User: The target is an ABM domain-containing protein from Pseudomonadota, possibly just one domain of it, and the binder is a 74-residue minibinder.

Target sequence: MKMELFDARSVTDDKAIYLVNVVQVNEGAQDLAIEILEEAVSYVARTYSAFQWSRLIKSTDGKTVINQAQWSDQKQFESLFQDEEFLSRYRRLEEADTWEYHLYGVAEYITPETALQKVG

Starting binder: SKEEAYKALRKEMIRLLTEGLRVLKKDGPEAAREHLEKLRAVKEAIVALYPDGEPPSGISFFFASYEKFEAAVQ

Predicted structure:
């Protein structure tokens, strides 16, 4: 995945919240985890106006998948945990071995243009 | 192991939140009190697994959901 994809989408959105959900999967279960995540994320995309995008990423060694997403409002993201429709879909992911997720704000945005500006 | 106990308790907490929120919506707060009592016990058990530190950070959203559920039921 090229780093430039997410740079092009978020330069001016300094209040955006980014989710990174890393799922360690049982051997051979990477595609199943993607299927479960696709269903849950599709429900979220249809339901929450603050959801902006997600990409589901498979590690090349077959051991993890990542859901990386952008939200425009942290309170709407947090409301997922009060949504029994989301929670019931999320429970299917609990059959994966281990997962972690964090929310992130943008600390710095660096492009060839911003790096050239620092030089002069 | 502690990790296995945590995963089992987390799974139970998510199940109870899912069912408790449905009961609260359909049948009201008095009907959801049994879920609240069970959720409180599960949260306390998770916290007890980590006497010298914090539970894994991912649980914090479920703890926050529990607090909102508790407020709505009581």
């Amino acid at each position: 995945m090229k780093m430039e994809l997410f740079d092009a989408r978020s330069v001016t959105d300094d209040k955006a919240i980014y989710l990174v959900n890393v799922v360690q999967v049982n051997e051979g279960a990477q595609d199943l985890a993607i299927e479960i995540l696709e269903e849950a994320v599709s429900y979220v995309a249809r339901t929450y106006s603050a959801f902006q995008w997600s990409r589901l990423i498979k590690s090349t060694d077959g051991k993890t998948v990542i859901n990386q997403a952008q939200w425009s409002d942290q309170k709407q993201f947090e409301s997922l945990f009060q949504d029994e429709e989301f929670l019931s879909r999320y429970r299917r992911l609990e059959e994966a071995d281990t997962w972690e997720y964090h929310l992130y704000g943008v600390a710095e945005y660096i492009t060839p243009e911003t790096a050239l500006q620092k030089v002069g | 192991s502690k990790e296995e106990a945590y995963k089992a308790l987390r799974k139970e907490m998510i199940r109870l939140l899912t069912e408790g929120l449905r009961v609260l919506k359909k049948d009201g707060p008095e009907a959801a009190r049994e879920h609240l009592e069970k959720l409180r016990a599960v949260k306390e058990a998770i916290v007890a697994l980590y006497p010298d530190g914090e539970p894994p950070s991912g649980i914090s959203f479920f703890f926050a959901s529990y607090e909102k559920f508790e407020a709505a039921v009581q």

Where do they meet?

Advisor: The site spans a helical stretch of the target, from F77 to E95, and a strand from T98 to L103. It mixes aromatic and aliphatic side chains with charged ones, mostly glutamates. The binder faces it with helices 1 and 3. Residues numbered 77 or higher here are the target's, and all lower numbers are the binder's. Every structure and change in binding comes from a computational prediction, not a measurement.

User: What happens with R10M and L21M?

Advisor: They bring a large predicted loss. In helix 1, R10 forms a salt bridge with the target's E94, and L21 rests against Q82. Methionine has no charge to sustain that bridge, a plausible cause, though the design has no reliable docked structure to inspect. The start remains the running best.

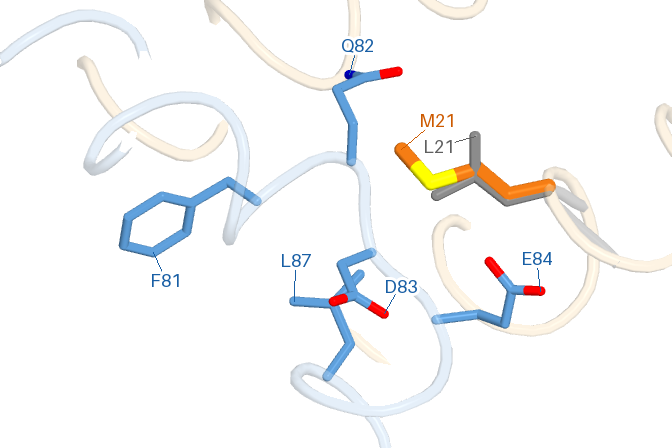
L21M overlaid on the earlier pose near target Q82, E84 and L87, with the old side chain gray, the new one orange and target residues blue. Each close-up shows one of several predicted models, with close polar atoms joined by dashes; only those that persist from model to model count as bonds in the text.

User: How about K11I with I14E?

Advisor: Predicted binding falls sharply, and neither is kept. Also in helix 1, K11 only grazes the target's E95, but I14 nestles against Y90, R91 and E94. The new binder cannot be placed with confidence, perhaps because glutamate puts a negative charge beside E94 where a nonpolar side chain fitted.

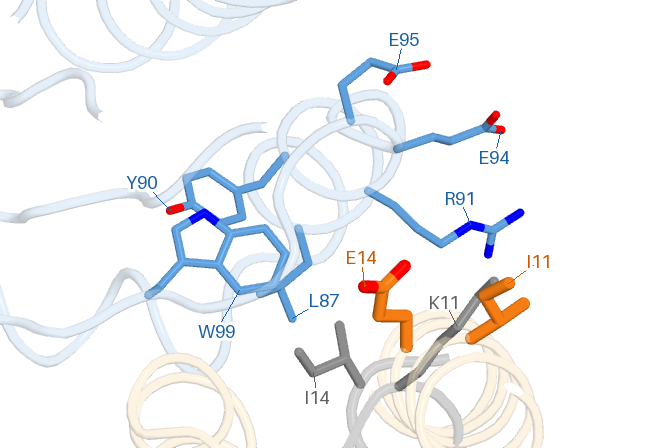
I14E and K11I beside target Y90, R91, E94 and E95.

User: And R10P together with L21M?

Advisor: This too is a large predicted loss, with no dependable binding position. Proline cannot make the salt bridge to the target's E94 and may distort helix 1. Since L21M accompanies both replacements of R10, its own effect beside Q82 is unknown.

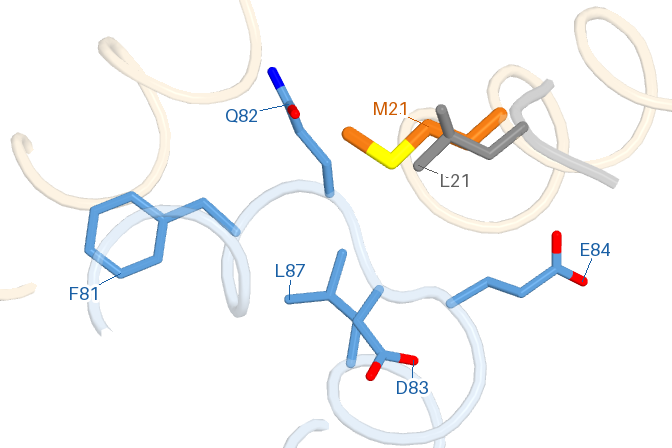
L21M among target F81, Q82, E84 and L87.

User: What do R22E and K25L do?

Advisor: They are predicted to impair binding severely, so the start stands. Further along helix 1, R22 lies against the target's E84 and K25 forms a salt bridge with it. Removing both positive charges and adding a negative one probably turns attraction into repulsion, although the new arrangement is uncertain.

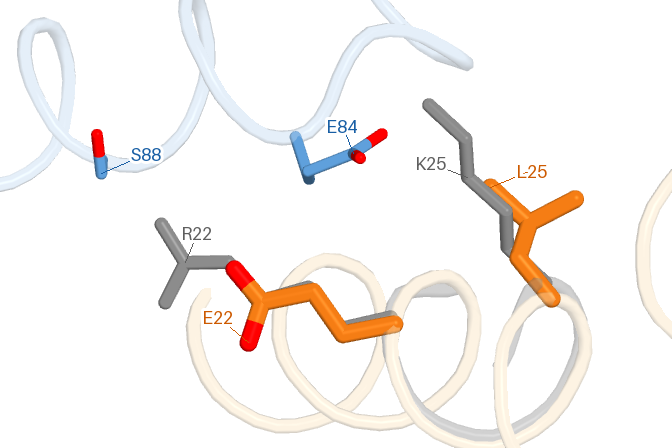
R22E and K25L superimposed on the earlier pose, with target E84 and S88.

User: What about K7R and F61H?

Advisor: The pair gives a large predicted gain and becomes the running best. In helix 3, F61 sits among the target's F77, E78, F81, Y101 and L103. Histidine keeps those neighbours and adds a hydrogen bond to Y101, suggesting that a ring with polar atoms suits this pocket. In helix 1, R7 settles against T98, which lysine hardly reached, and elsewhere the binder's F62 gains contact with L87. Either mutation, or both, could be responsible.

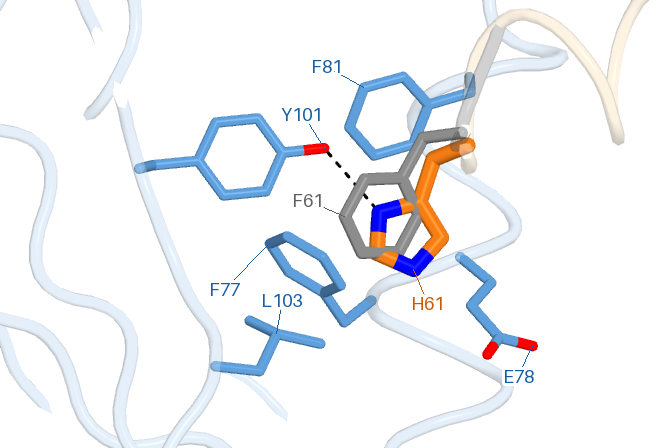
F61H surrounded by target F77, E78, F81, Y101 and L103.

User: On that design, what follows from K11N and I14Q?

Advisor: A steep predicted loss follows, and both are dropped. In the running best, K11 leans on the target's E94, and I14 on R91 and E94. The amides remove a positive charge and a hydrophobic surface from this patch, which may be why no convincing complex emerges.

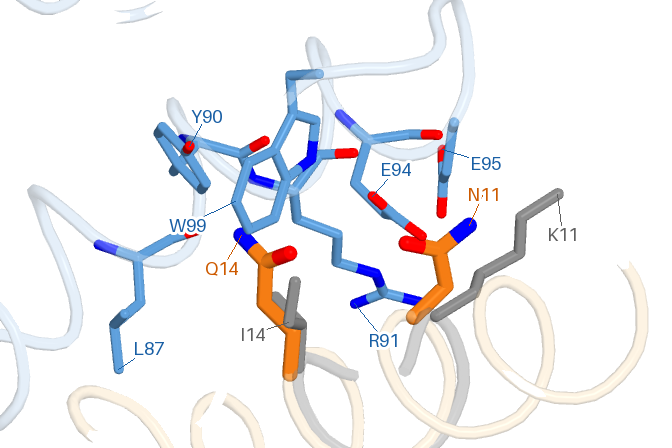
I14Q and K11N on the earlier pose, near target R91, E94 and E95.

User: Suppose the mutations are R7Y and K11Q?

Advisor: Binding is expected to suffer greatly. R7 normally meets the target's T98 and K11 meets E94, but their replacements cannot be located reliably. Losing positive charge near E94 and E95 could matter, as could fitting a rigid ring against the strand.

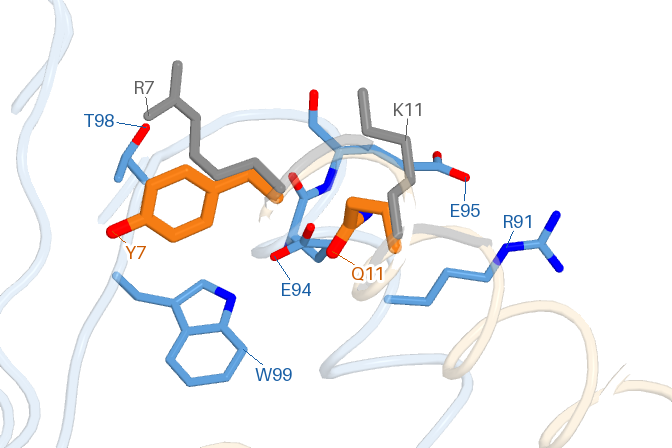
K11Q and R7Y mapped onto the earlier pose beside target E94, E95 and T98.

User: How does R10A with E19K fare?

Advisor: It shows a large predicted loss and no settled docking. In the running best, R10 bridges to the target's E94, lies against W99 and hydrogen-bonds to its backbone, while E19 only skims R91. Alanine lacks arginine's reach and charge, making R10A the likelier cause.

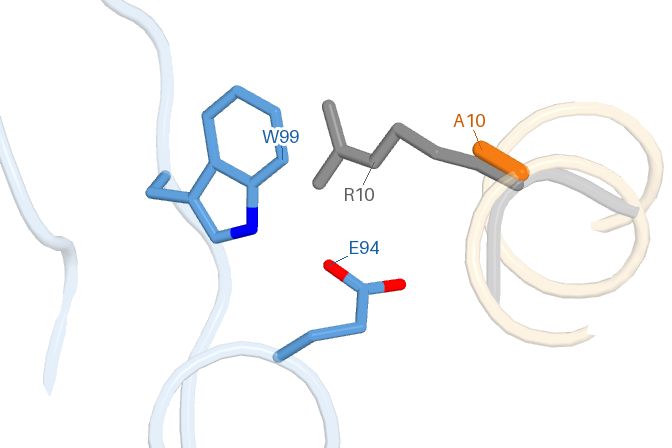
R10A placed on the earlier pose, with target E94 and W99.

User: What is the result of I14D and S65Y?

Advisor: Modelled binding is much weaker, and the binder's placement is unclear. Aspartate brings an acid to where I14 meets the target's R91 and E94. In helix 3, tyrosine replaces a small serine that hydrogen-bonds to Q82 and the backbone of F81. Repulsion and crowding are both plausible.

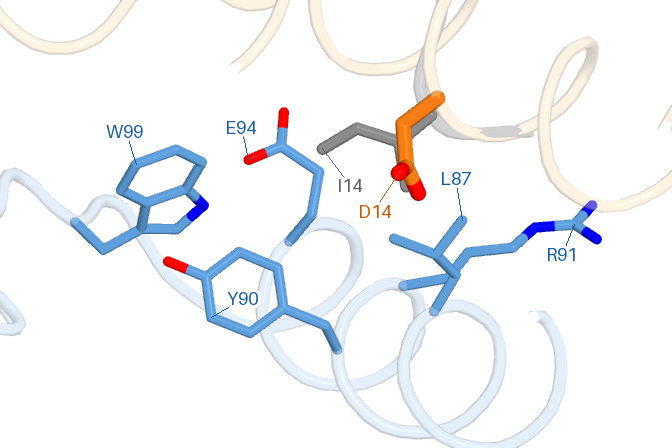
I14D overlaid on the earlier pose near target Y90, R91 and E94.

User: And R22N with H61Y?

Advisor: These are predicted to impair binding heavily, leaving no trustworthy structure of the complex. Asparagine cannot keep the salt bridge that R22 now makes with the target's E84. Tyrosine can hydrogen-bond, as H61 does to Y101, but may be too long for the pocket.

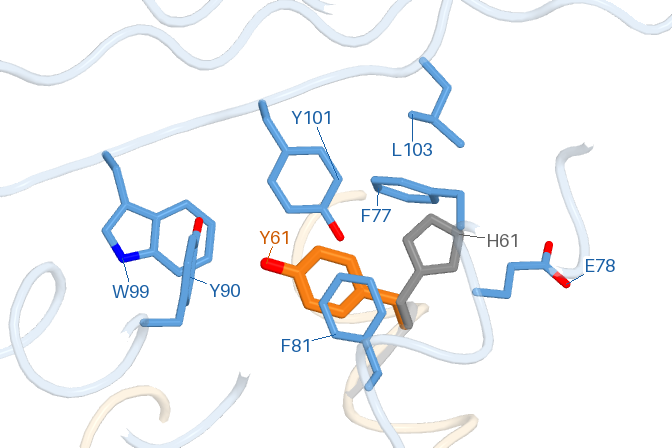
H61Y on the earlier pose, among target F77, F81, Y101 and L103.

User: What if both become leucine, R22L and H61L?

Advisor: The predicted loss is again large. L22 hardly reaches the target's E84, and the salt bridge is gone. L61 still meets F77, E78, F81 and Y101, but loses L103 and the hydrogen bond to Y101. The binder's R10 also loses its bridge to E94, and S57 its hydrogen bond to H102. Nonpolar contact seems a poor substitute for these polar links.

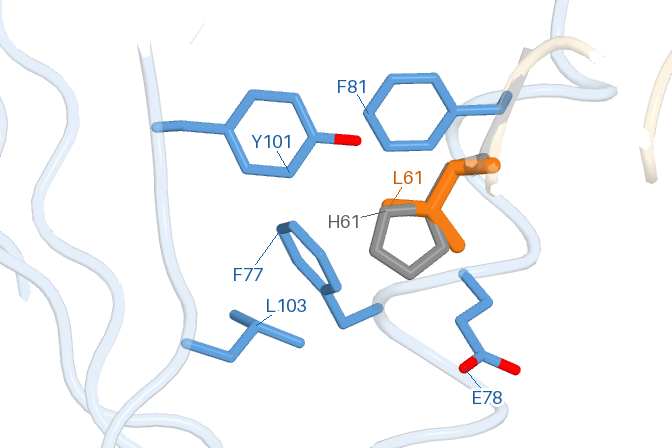
H61L with target F77, E78, F81, Y101 and L103.

User: How do R7Q and R10I compare with the running best?

Advisor: They fall far below it in predicted binding, with no well-defined position on the target. The arginines contact the target's T98, E94 and W99. Neither replacement is charged, and isoleucine's side chain cannot hydrogen-bond to the W99 backbone, so this end of helix 1 probably loses its hold.

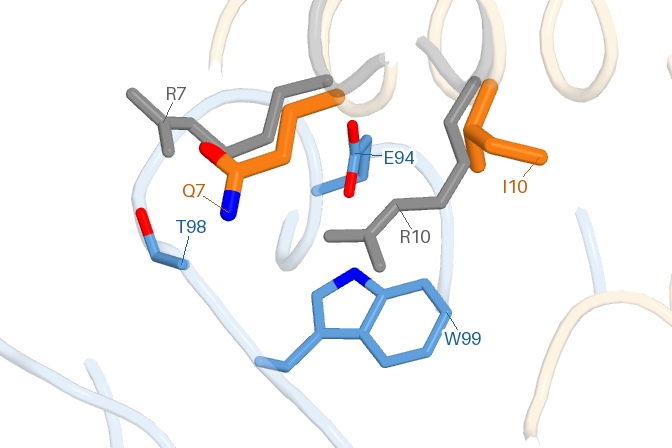
R10I and R7Q superimposed on the earlier pose by target E94, T98 and W99.

User: What about G58M with H61F?

Advisor: That is a large predicted loss, so the K7R and F61H design remains the running best. In helix 3, G58 just brushes the target's W99 and Y101, whereas methionine presses on W99. The restored phenylalanine meets F81, F86 and Y101, without histidine's hydrogen bond. Binder R10 and S57 lose their hydrogen bonds to W99 and H102, and T18 leaves L87, suggesting that the binder shifts as a whole.

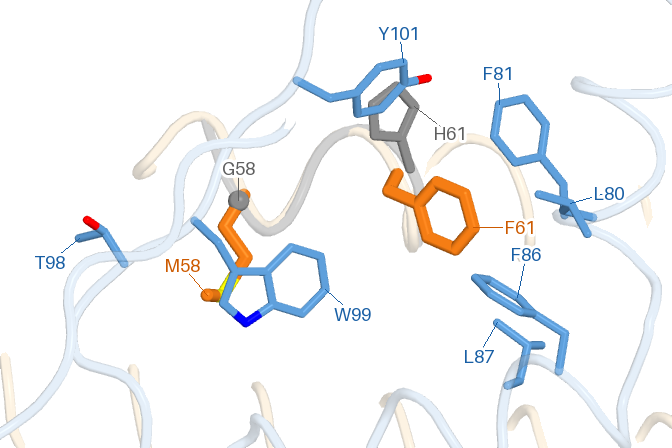
H61F and G58M, with the old binder overlaid on the new pose, near target F81, F86, W99 and Y101.

User: What comes of H35Y and G58S?

Advisor: They are predicted to improve binding, and both carry forward. S58 hydrogen-bonds to the target's E100, rests against Y101 and makes a backbone hydrogen bond to it, although the binder's F62 loses touch with L87. Position 35, in helix 2, has no lasting target contact before or after. A small hydroxyl engaging the strand is the likelier explanation, but H35Y could help indirectly.

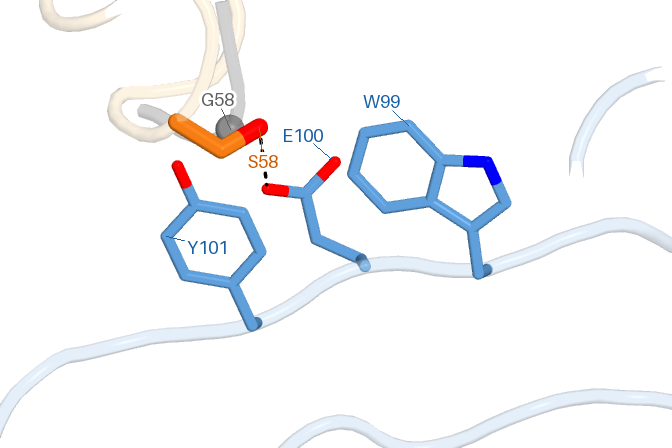
G58S beside target W99, E100 and Y101.

User: From there, what do P56Y and S58Y do?

Advisor: They produce a predicted loss and are not kept. Loop residue P56 scarcely meets the target's E100, while Y56 lies against it. Y58 covers W99, E100 and Y101 but gives up serine's hydrogen bonds, and the binder's K11 loses its backbone hydrogen bond to E94 and its contact with E95. Added bulk apparently does not make up for them.

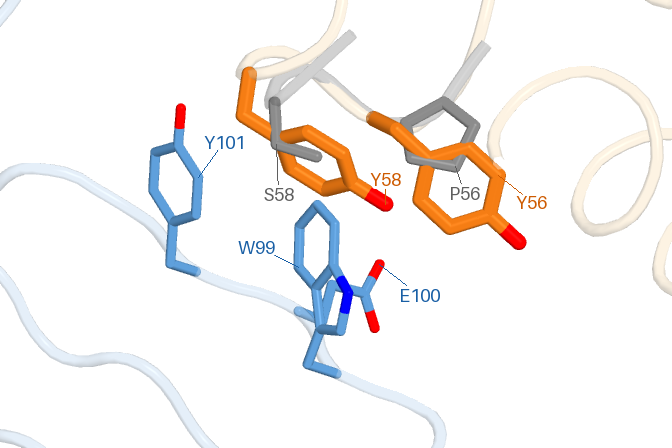
S58Y and P56Y along target W99, E100 and Y101.

User: And R7Q with R15E?

Advisor: Predicted binding drops steeply, with no reliable docking. R7 contacts the target's T98, and R15 lies against R91 despite their like charges. Glutamate might seem a better partner for R91, so the contacts do not readily explain this result. R7Q may be responsible, or a more negative binder may suit this acidic site poorly.

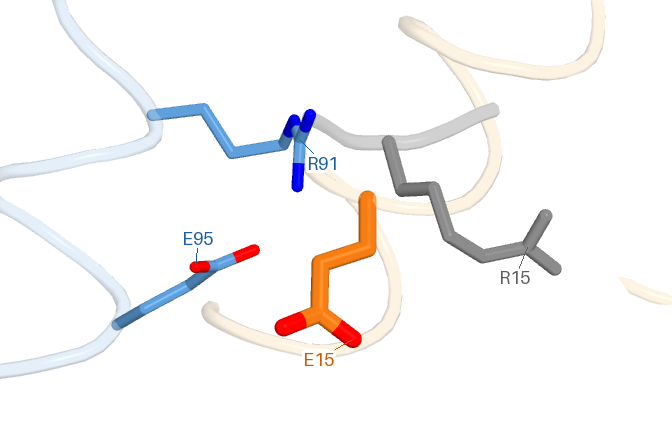
R15E near target R91 and E95.

User: What happens with E54N and S65G?

Advisor: The result is a predicted gain and a new running best. Loop position 54 makes no persistent target contact in either form. Glycine gives up serine's hydrogen bonds to the target's F81 and Q82 and only grazes them. Meanwhile, binder L17 gains contact with L87, L21 meets E84, and R22 forms a salt bridge with E84 as K25 loses its own. S58 also loses its backbone hydrogen bond to Y101. Removing the side chain may let helix 1 settle closer, though neither mutation is tested alone.

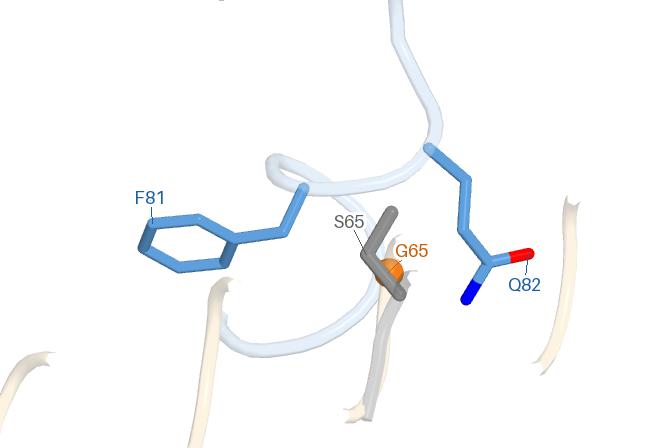
S65G next to target F81 and Q82.

User: How about L21K and P56Y?

Advisor: A large predicted loss leaves the running best unchanged. L21 lies against the target's Q82 and E84, and P56 is at the fringe of E100. Lysine could in principle pair with E84, but no credible complex emerges. Leucine's nonpolar shape or proline's restraint on the loop may matter more.

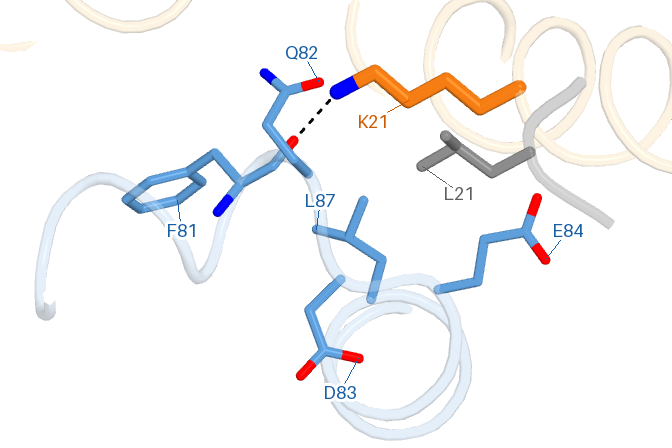
L21K among target F81, Q82, E84 and L87.

User: Which design is best overall?

Advisor: It is the one carrying K7R, H35Y, E54N, G58S, F61H and S65G, a large predicted gain over the start with a confidently modelled interface.

Its sequence is: SKEEAYRALRKEMIRLLTEGLRVLKKDGPEAAREYLEKLRAVKEAIVALYPDGNPPSSISHFFAGYEKFEAAVQ

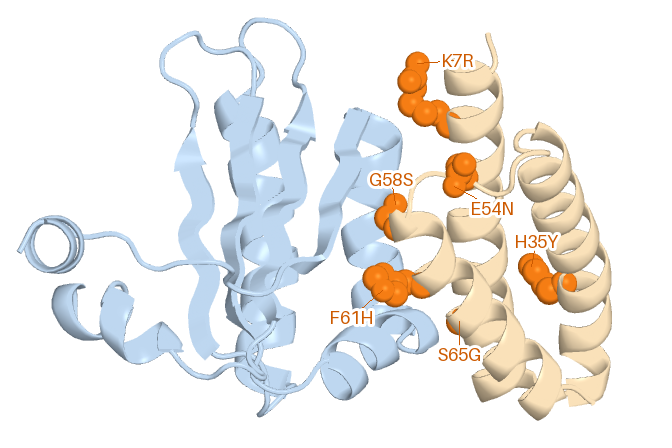
The whole final complex, with the target pale blue, the binder pale orange and side chains that differ from the start as orange spheres.

User: What does this target want from a binder?

Advisor: The predictions favor long, positive side chains along helix 1: R7 at the target's T98, R10 at E94, W99 and E100, K11 at E94 and E95, and R22 at E84. Between them, uncharged I14, L17, T18 and L21 fit against the target's helical surface, while E19 pairs with R91.

On helix 3, they favor small hydrogen-bonding residues facing the strand, S57 at H102 and S58 at E100. Histidine at 61 fills the aromatic pocket and bonds to Y101, F62 meets F81, Y90 and W99, and K68 rests on Q82, with glycine favored at 65.

They disfavor stripping positive charge from helix 1, polar or acidic residues at 14, bulk at 58 or 65, and replacing H61 with leucine or a larger ring. Because the mutations all come in pairs, each preference for a single position remains an inference.